Target: GatB/YqeY domain-containing protein.

Target sequence: MIESKIGADLKEAMKARDQVRVDTLRMLRSALNYRRIEAGRDLSDEEQMEVVHKQVKQRNDAITEYERAGRAESAAKESREREILQAFLPRQLSREEVEAVVRESLAGLPRPLDRGMAMRIVMPKVKGIADGKTVSEIVAAEIAK

Starting binder: SADELRRILESLKKKARYYREKIENYASNIREVLRRLAEASGGGSPASRKEARALREQIDEYNKKQKKLDRVLEDLIDKYEALRRELEE

Predicted structure:
């Protein structure tokens, strides 16, 4: 599913001469193909989405580091790549939506809650639709209350 | 023969793994240099500015090397896939 869409999108990006998009899609295709080589079989749709999520996480980490180093143009390029990759994923939860899920998931549980226990409860409910770093930050803030 | 093709496929897979690890090492090095750049940029001295320039050049060099390795890995993956299809026939 994702692999066939990449082929069409890559063709359109080449016609439009959108080099950032071309480079991003080639990298995603390479990552999917590498994962298939390691698996020794075709990938499920879930496995393909896991590859996309990893690519998005790498861009999120890079943006953070480039911003801290004052490399605004590099951070902007990573952000554009992230947007291109995110188009292959289902709608992502906003920070406010993640906060609501975390609050609801931990409501009524006996305190104190440690971070590991809280994450084990929350992560299954947001896996694939929220950034793990964002979820971790929100869980930490919630259990500190 | 089929056995020979299987051996070539395994060799390509090992090479692809080697280059992927090398690419990940460059990514880690880039992150470390970015941290040092953030620290050097917080200093206002001529020495700090000189260090920041050197670190920015190092990041650019690492990015160029990583991009070259990405192309090598893509070629290895393409060769693997072509040979795997031949074996399945």
């Amino acid at each position: 599913m994702i692999e066939s869409k990449i082929g069409a999108d890559l063709k359109e990006a080449m016609k439009a001469r959108d080099q950032v998009r071309v480079d991003t899609l080639r990298m995603l295709r390479s990552a999917l193909n590498y994962r298939r080589i390691e698996a020794g079989r075709d990938l499920s749709d879930e496995e393909q989405m896991e590859v996309v999520h990893k690519q998005v996480k790498q861009r999120n980490d890079a943006i953070t580091e480039y911003e801290r180093a004052g490399r605004a143009e590099s951070a902007a390029k990573e952000s554009r790549e992230r947007e291109i990759l995110q188009a292959f994923l289902p709608r992502q939860l906003s920070r406010e939506e993640v906060e609501a899920v975390v609050r609801e998931s931990l409501a009524g549980l006996p305190r104190p809650l440690d971070r590991g226990m809280a994450m084990r409860i929350v992560m299954p409910k947001v896996k694939g639709i929220a950034d793990g770093k964002t979820v971790s930050e929100i869980v930490a803030a919630e259990i500190a209350k | 023969s089929a056995d020979e093709l299987r051996r070539i496929l395994e060799s390509l897979k090992k090479k692809a793994r080697y280059y992927r690890e090398k690419i990940e090492n460059y990514a880690s090095n880039i992150r470390e240099v970015l941290r040092r750049l953030a620290e050097a940029s917080g200093g206002g001295s001529p020495a700090s500015r000189k260090e920041a320039r050197a670190l920015r050049e190092q990041i650019d060099e690492y990015n160029k090397k990583q991009k070259k390795l990405d192309r090598v890995l893509e070629d290895l993956i393409d060769k693997y896939e072509a040979l795997r299809r031949e074996l399945e026939e």

All structures and effects on binding below came from computer prediction, not from measurement at the bench.

## Trial 1: L37K

Binder L37, on helix 1, rested against target A69 and R71. The variant's predicted grip on the target loosened sharply, and the starting design remained the incumbent. No reliable docked position emerged. Lysine probably brought an unwelcome positive charge next to R71 while giving up a nonpolar contact.

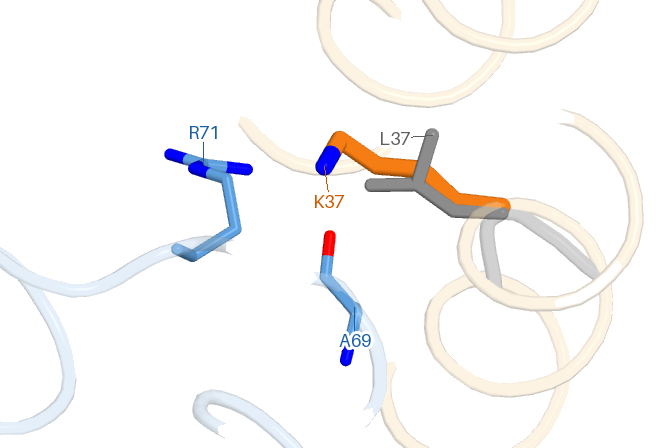
L37K is overlaid on the earlier design's pose near target A69 and R71, with the old side chain gray, the new one orange and target residues blue. Dashes in these pictures mark polar contacts in a single prediction; a bond that most other predictions lack is treated as absent in the text.

## Trial 2: E24L

Binder E24, on helix 1, only grazed target K54. The model said E24L left the interface about as strong, and the swap was not kept. Leucine found no lasting partner, suggesting a peripheral position.

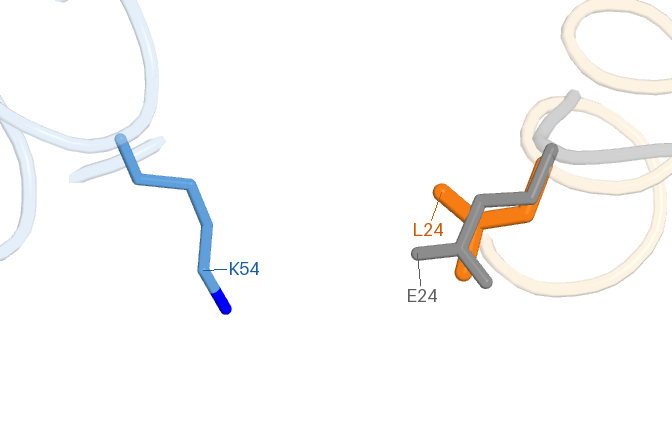
E24L is shown with target K54.

## Trial 3: R20M

Binder R20, on helix 1, lay against target Y34, close to the like charge of K54. The predicted hold was neither tighter nor looser, so the incumbent stayed. Methionine kept the Y34 contact. Elsewhere, binder R35 gained a salt bridge to target E65, and binder L37 lost touch with target R71. A long side chain apparently served here with or without charge.

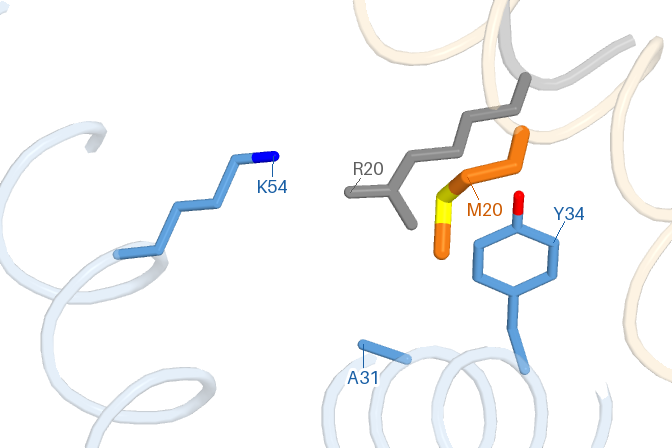
R20M is shown with target A31, Y34 and K54.

## Trial 4: E74R

Binder E74, on helix 2, formed salt bridges with target R26 and R29. Given E74R, the binder was expected to bind no differently, and the swap was set aside. Arginine merely brushed target R26 and S30, while binder R71 no longer sat near target R26. Relief of that repulsion may have offset the lost bridges.

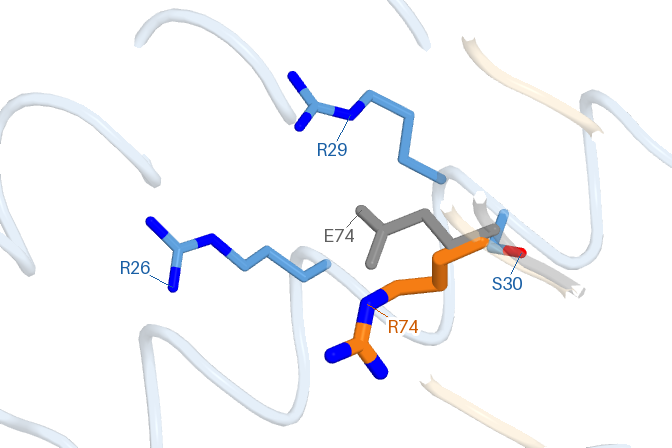
E74R is shown with target R26, R29 and S30.

## Trial 5: L34Y

Binder L34, on helix 1, nestled against target E65 and Y66. The variant's predicted affinity came out far behind the incumbent's, and it was dropped. The model could not place it with confidence. Tyrosine was probably too bulky for the space leucine filled.

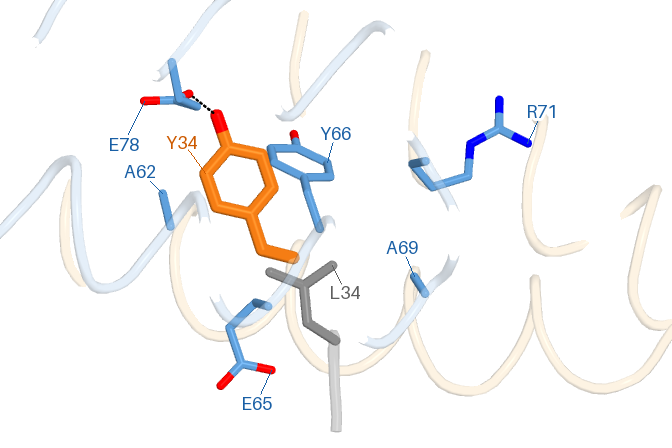
L34Y is shown with nearby target residues including E65, Y66 and A69.

## Trial 6: E57A

Binder E57, on helix 2, had no consistent contact with the target. In the prediction, E57A looked like a wash and was not kept. Alanine made no lasting contact either, so the position seemed to contribute little.

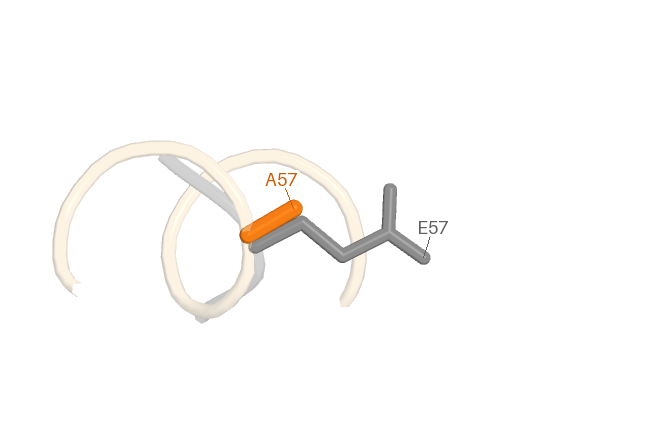
E57A is shown with no target residue close enough to draw.

## Trial 7: I77Q

Binder I77, on helix 2, sat against target S30, N33, Y34 and I37. The predicted grip tightened, and the I77Q variant became the incumbent. Glutamine still leaned on S30, N33 and I37, and added hydrogen bonds to the side chain and backbone of S30. Both this position and binder A16 lost contact with target Y34. The amide likely suited this partly polar patch better than a hydrocarbon did.

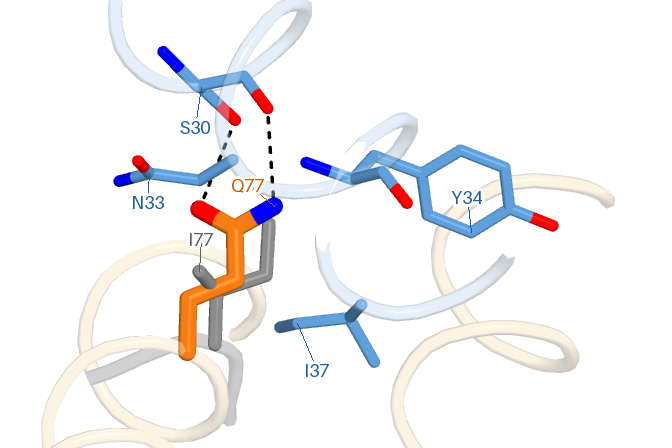
I77Q is shown with target S30, N33, Y34 and I37.

## Trial 8: E74D

In the incumbent, binder E74 formed a salt bridge with target R26. The model said E74D greatly weakened the interface, and it was discarded. Aspartate hydrogen-bonded to target S30 instead. Binder Q77 stopped nestling against S30 and gained contact with target Y34, including a backbone hydrogen bond. Since arginine had been tolerated earlier, the lost bridge alone was a poor explanation. The shorter side chain may have disturbed the arrangement around Q77.

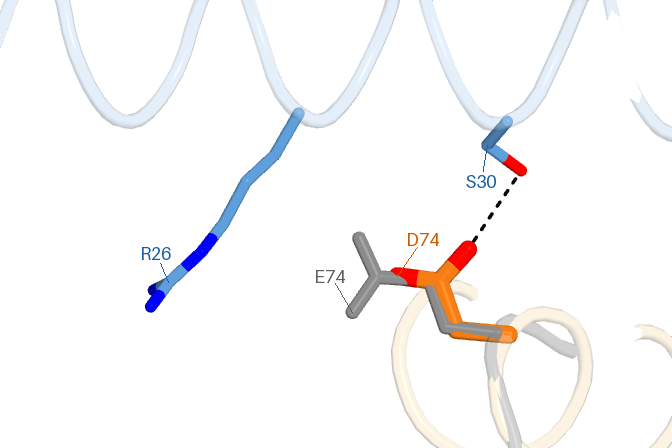
E74D is shown with target R26 and S30.

## Trial 9: K13Y

Binder K13, on helix 1, lay along target I37 and E38. The computed hold became much looser, and the incumbent stood. No dependable binding arrangement was found. Lysine may have mattered by offering a flexible stem to I37 and a positive charge near E38.

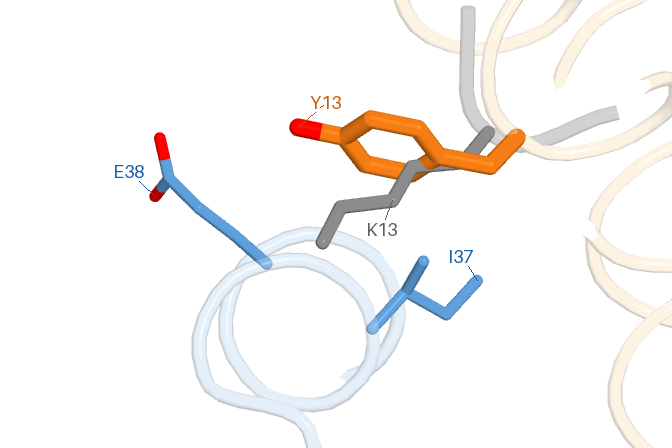
K13Y is shown with target I37 and E38.

## Trial 10: L73N

Binder L73, on helix 2, made only glancing contact with target S30. With L73N, the binder was predicted to bind far worse, so the swap was rejected. Asparagine hydrogen-bonded to S30, binder E24 gained a salt bridge to target K54, and binder L37 lost contact with target R71. These contacts did not explain the drop. Leucine may have supported the binder's own fold, as asparagine is a poorer helix former.

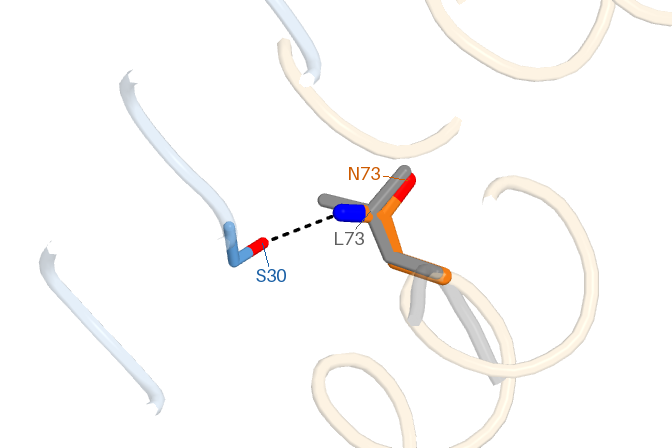
L73N is shown with target S30.

## Trial 11: K13I

This swap also replaced binder K13, the neighbor of target I37 and E38. Predicted affinity fell far behind the incumbent's, and the swap was dropped. The variant could not be docked reliably. Isoleucine was smaller than tyrosine, so ring bulk was unlikely to be the whole problem.

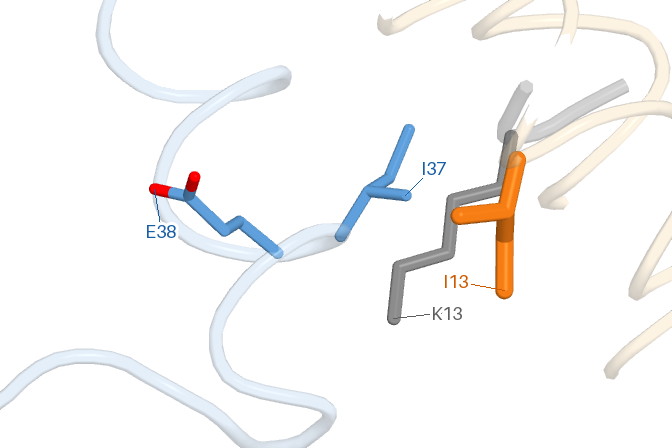
K13I is shown with target I37 and E38.

## Trial 12: R20A

Binder R20 still rested on target Y34, near K54. As modelled, R20A looked like a large step backward and was not kept. Alanine still touched Y34, so the contacts alone gave no explanation. Methionine's earlier tolerance suggested that length, more than charge, mattered here.

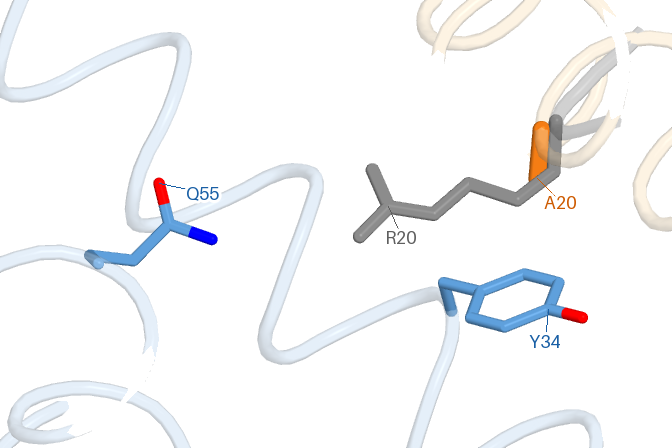
R20A is shown with target Y34 and Q55.

## Trial 13: K13M

Methionine took the place of binder K13 beside target I37 and E38. The predicted grip loosened greatly, leaving the incumbent in place. Again no trustworthy complex emerged. Methionine roughly mimics lysine's flexible stem, so the missing positive charge was the likeliest cause common to all three swaps.

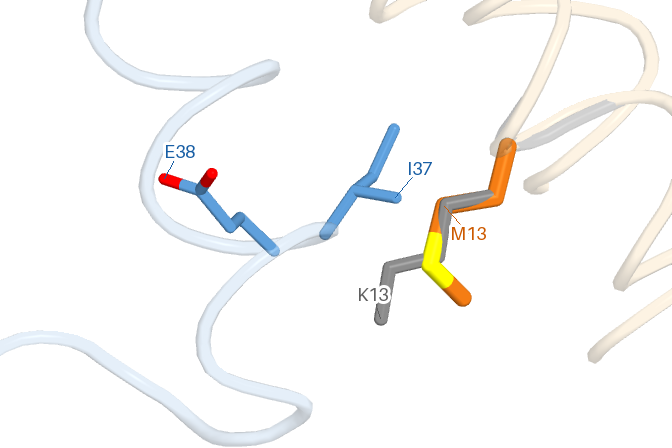
K13M is shown with target I37 and E38.

## Trial 14: E81F

Binder E81, on helix 2, had bridged to target R36 in the starting design but only skimmed it in the incumbent. The model said E81F strengthened the interface, and I77Q+E81F became the incumbent. Phenylalanine settled against target N33, R36 and I37. Its ring probably buried surface that glutamate had left exposed.

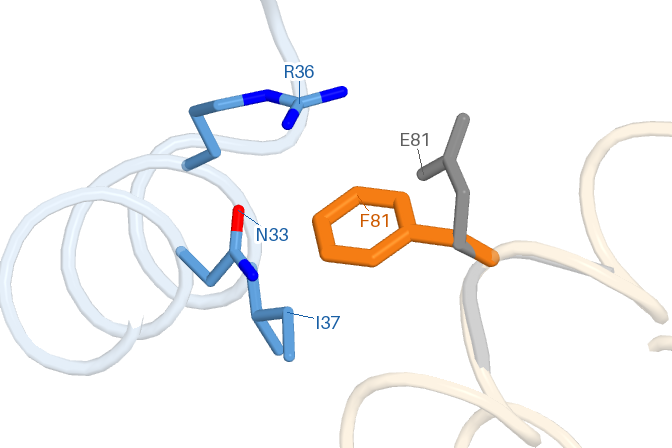
E81F is shown with target N33, R36 and I37.

## Trial 15: E32Q

Binder E32, on helix 1, had no regular partner on the target. The predicted hold was essentially unchanged, and the incumbent stayed. Glutamine found no partner either, so the charge here seemed unimportant.

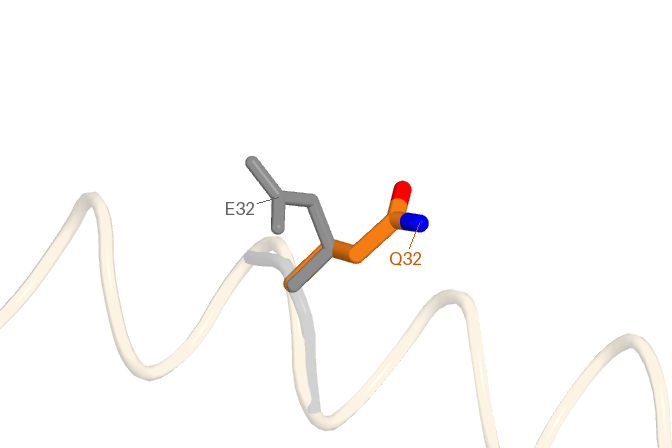
E32Q is shown with no target residue near enough to draw.

## Trial 16: Y80W

Binder Y80, on helix 2, leaned on target I37. Given Y80W, the binder was expected to bind about as well, and the swap was not adopted. Tryptophan met the same residue, and its larger ring apparently added nothing useful.

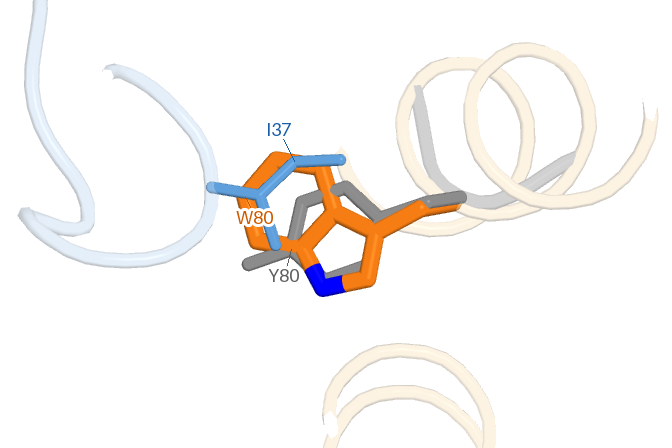
Y80W is shown with target I37.

## Trial 17: N63E

Binder N63, on helix 2, lightly touched target Y66. The variant's predicted affinity came out about even with the incumbent's, so it was not kept. Glutamate gained a hydrogen bond to Y66 and a salt bridge to target R71, while binder L34 picked up target A69. The cost of stripping water from the new charge may have cancelled these gains.

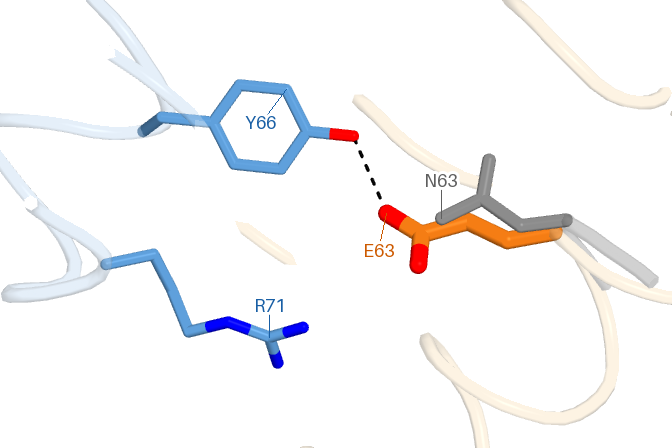
N63E is shown with target Y66 and R71.

## Final design

The best design was I77Q+E81F, predicted to bind far better than the start, with a confidently modelled interface.

Final sequence: SADELRRILESLKKKARYYREKIENYASNIREVLRRLAEASGGGSPASRKEARALREQIDEYNKKQKKLDRVLEDLQDKYFALRRELEE

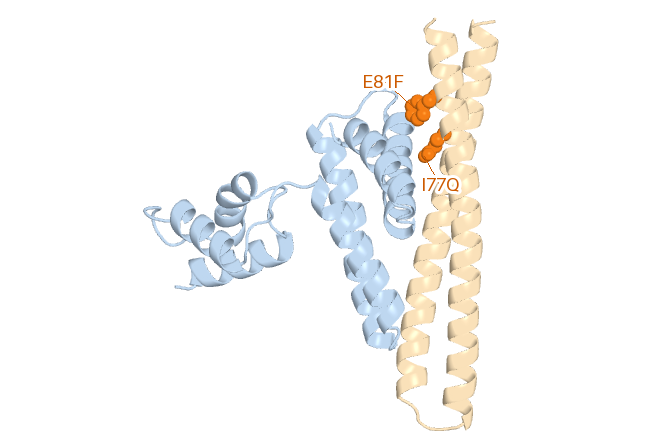
The final complex is shown with the target pale blue, the binder pale orange and the side chains that differ from the start as orange spheres.

## What the target wants

The predictions favored close coverage of the target helix running from R26 to E38. At binder position 77 they preferred glutamine, which hydrogen-bonded to target S30. At 81 they preferred phenylalanine, against target N33, R36 and I37, and at 80 tyrosine or tryptophan served equally. They also favored lysine at 13 beside target I37 and E38, and a long side chain at 20 over target Y34. Binder E74 paired with target R26, although arginine was tolerated there in the starting design.

At the patch formed by target E65, Y66, R68, A69 and R71, the predictions favored keeping binder L34 and L37, with binder A38 alongside. The final model also held salt bridges from binder R17 to target E38 and from binder D60 to target R71, plus a hydrogen bond from binder R84 to the backbone of target G40. None of these was tested by a swap.

On the binder, the predictions argued against uncharged replacements at 13, alanine at 20, a bulky ring at 34, lysine at 37, asparagine at 73 and aspartate at 74. The swaps at 24, 32, 57 and 63 made little difference, and a new hydrogen bond or salt bridge did not by itself mean tighter predicted binding.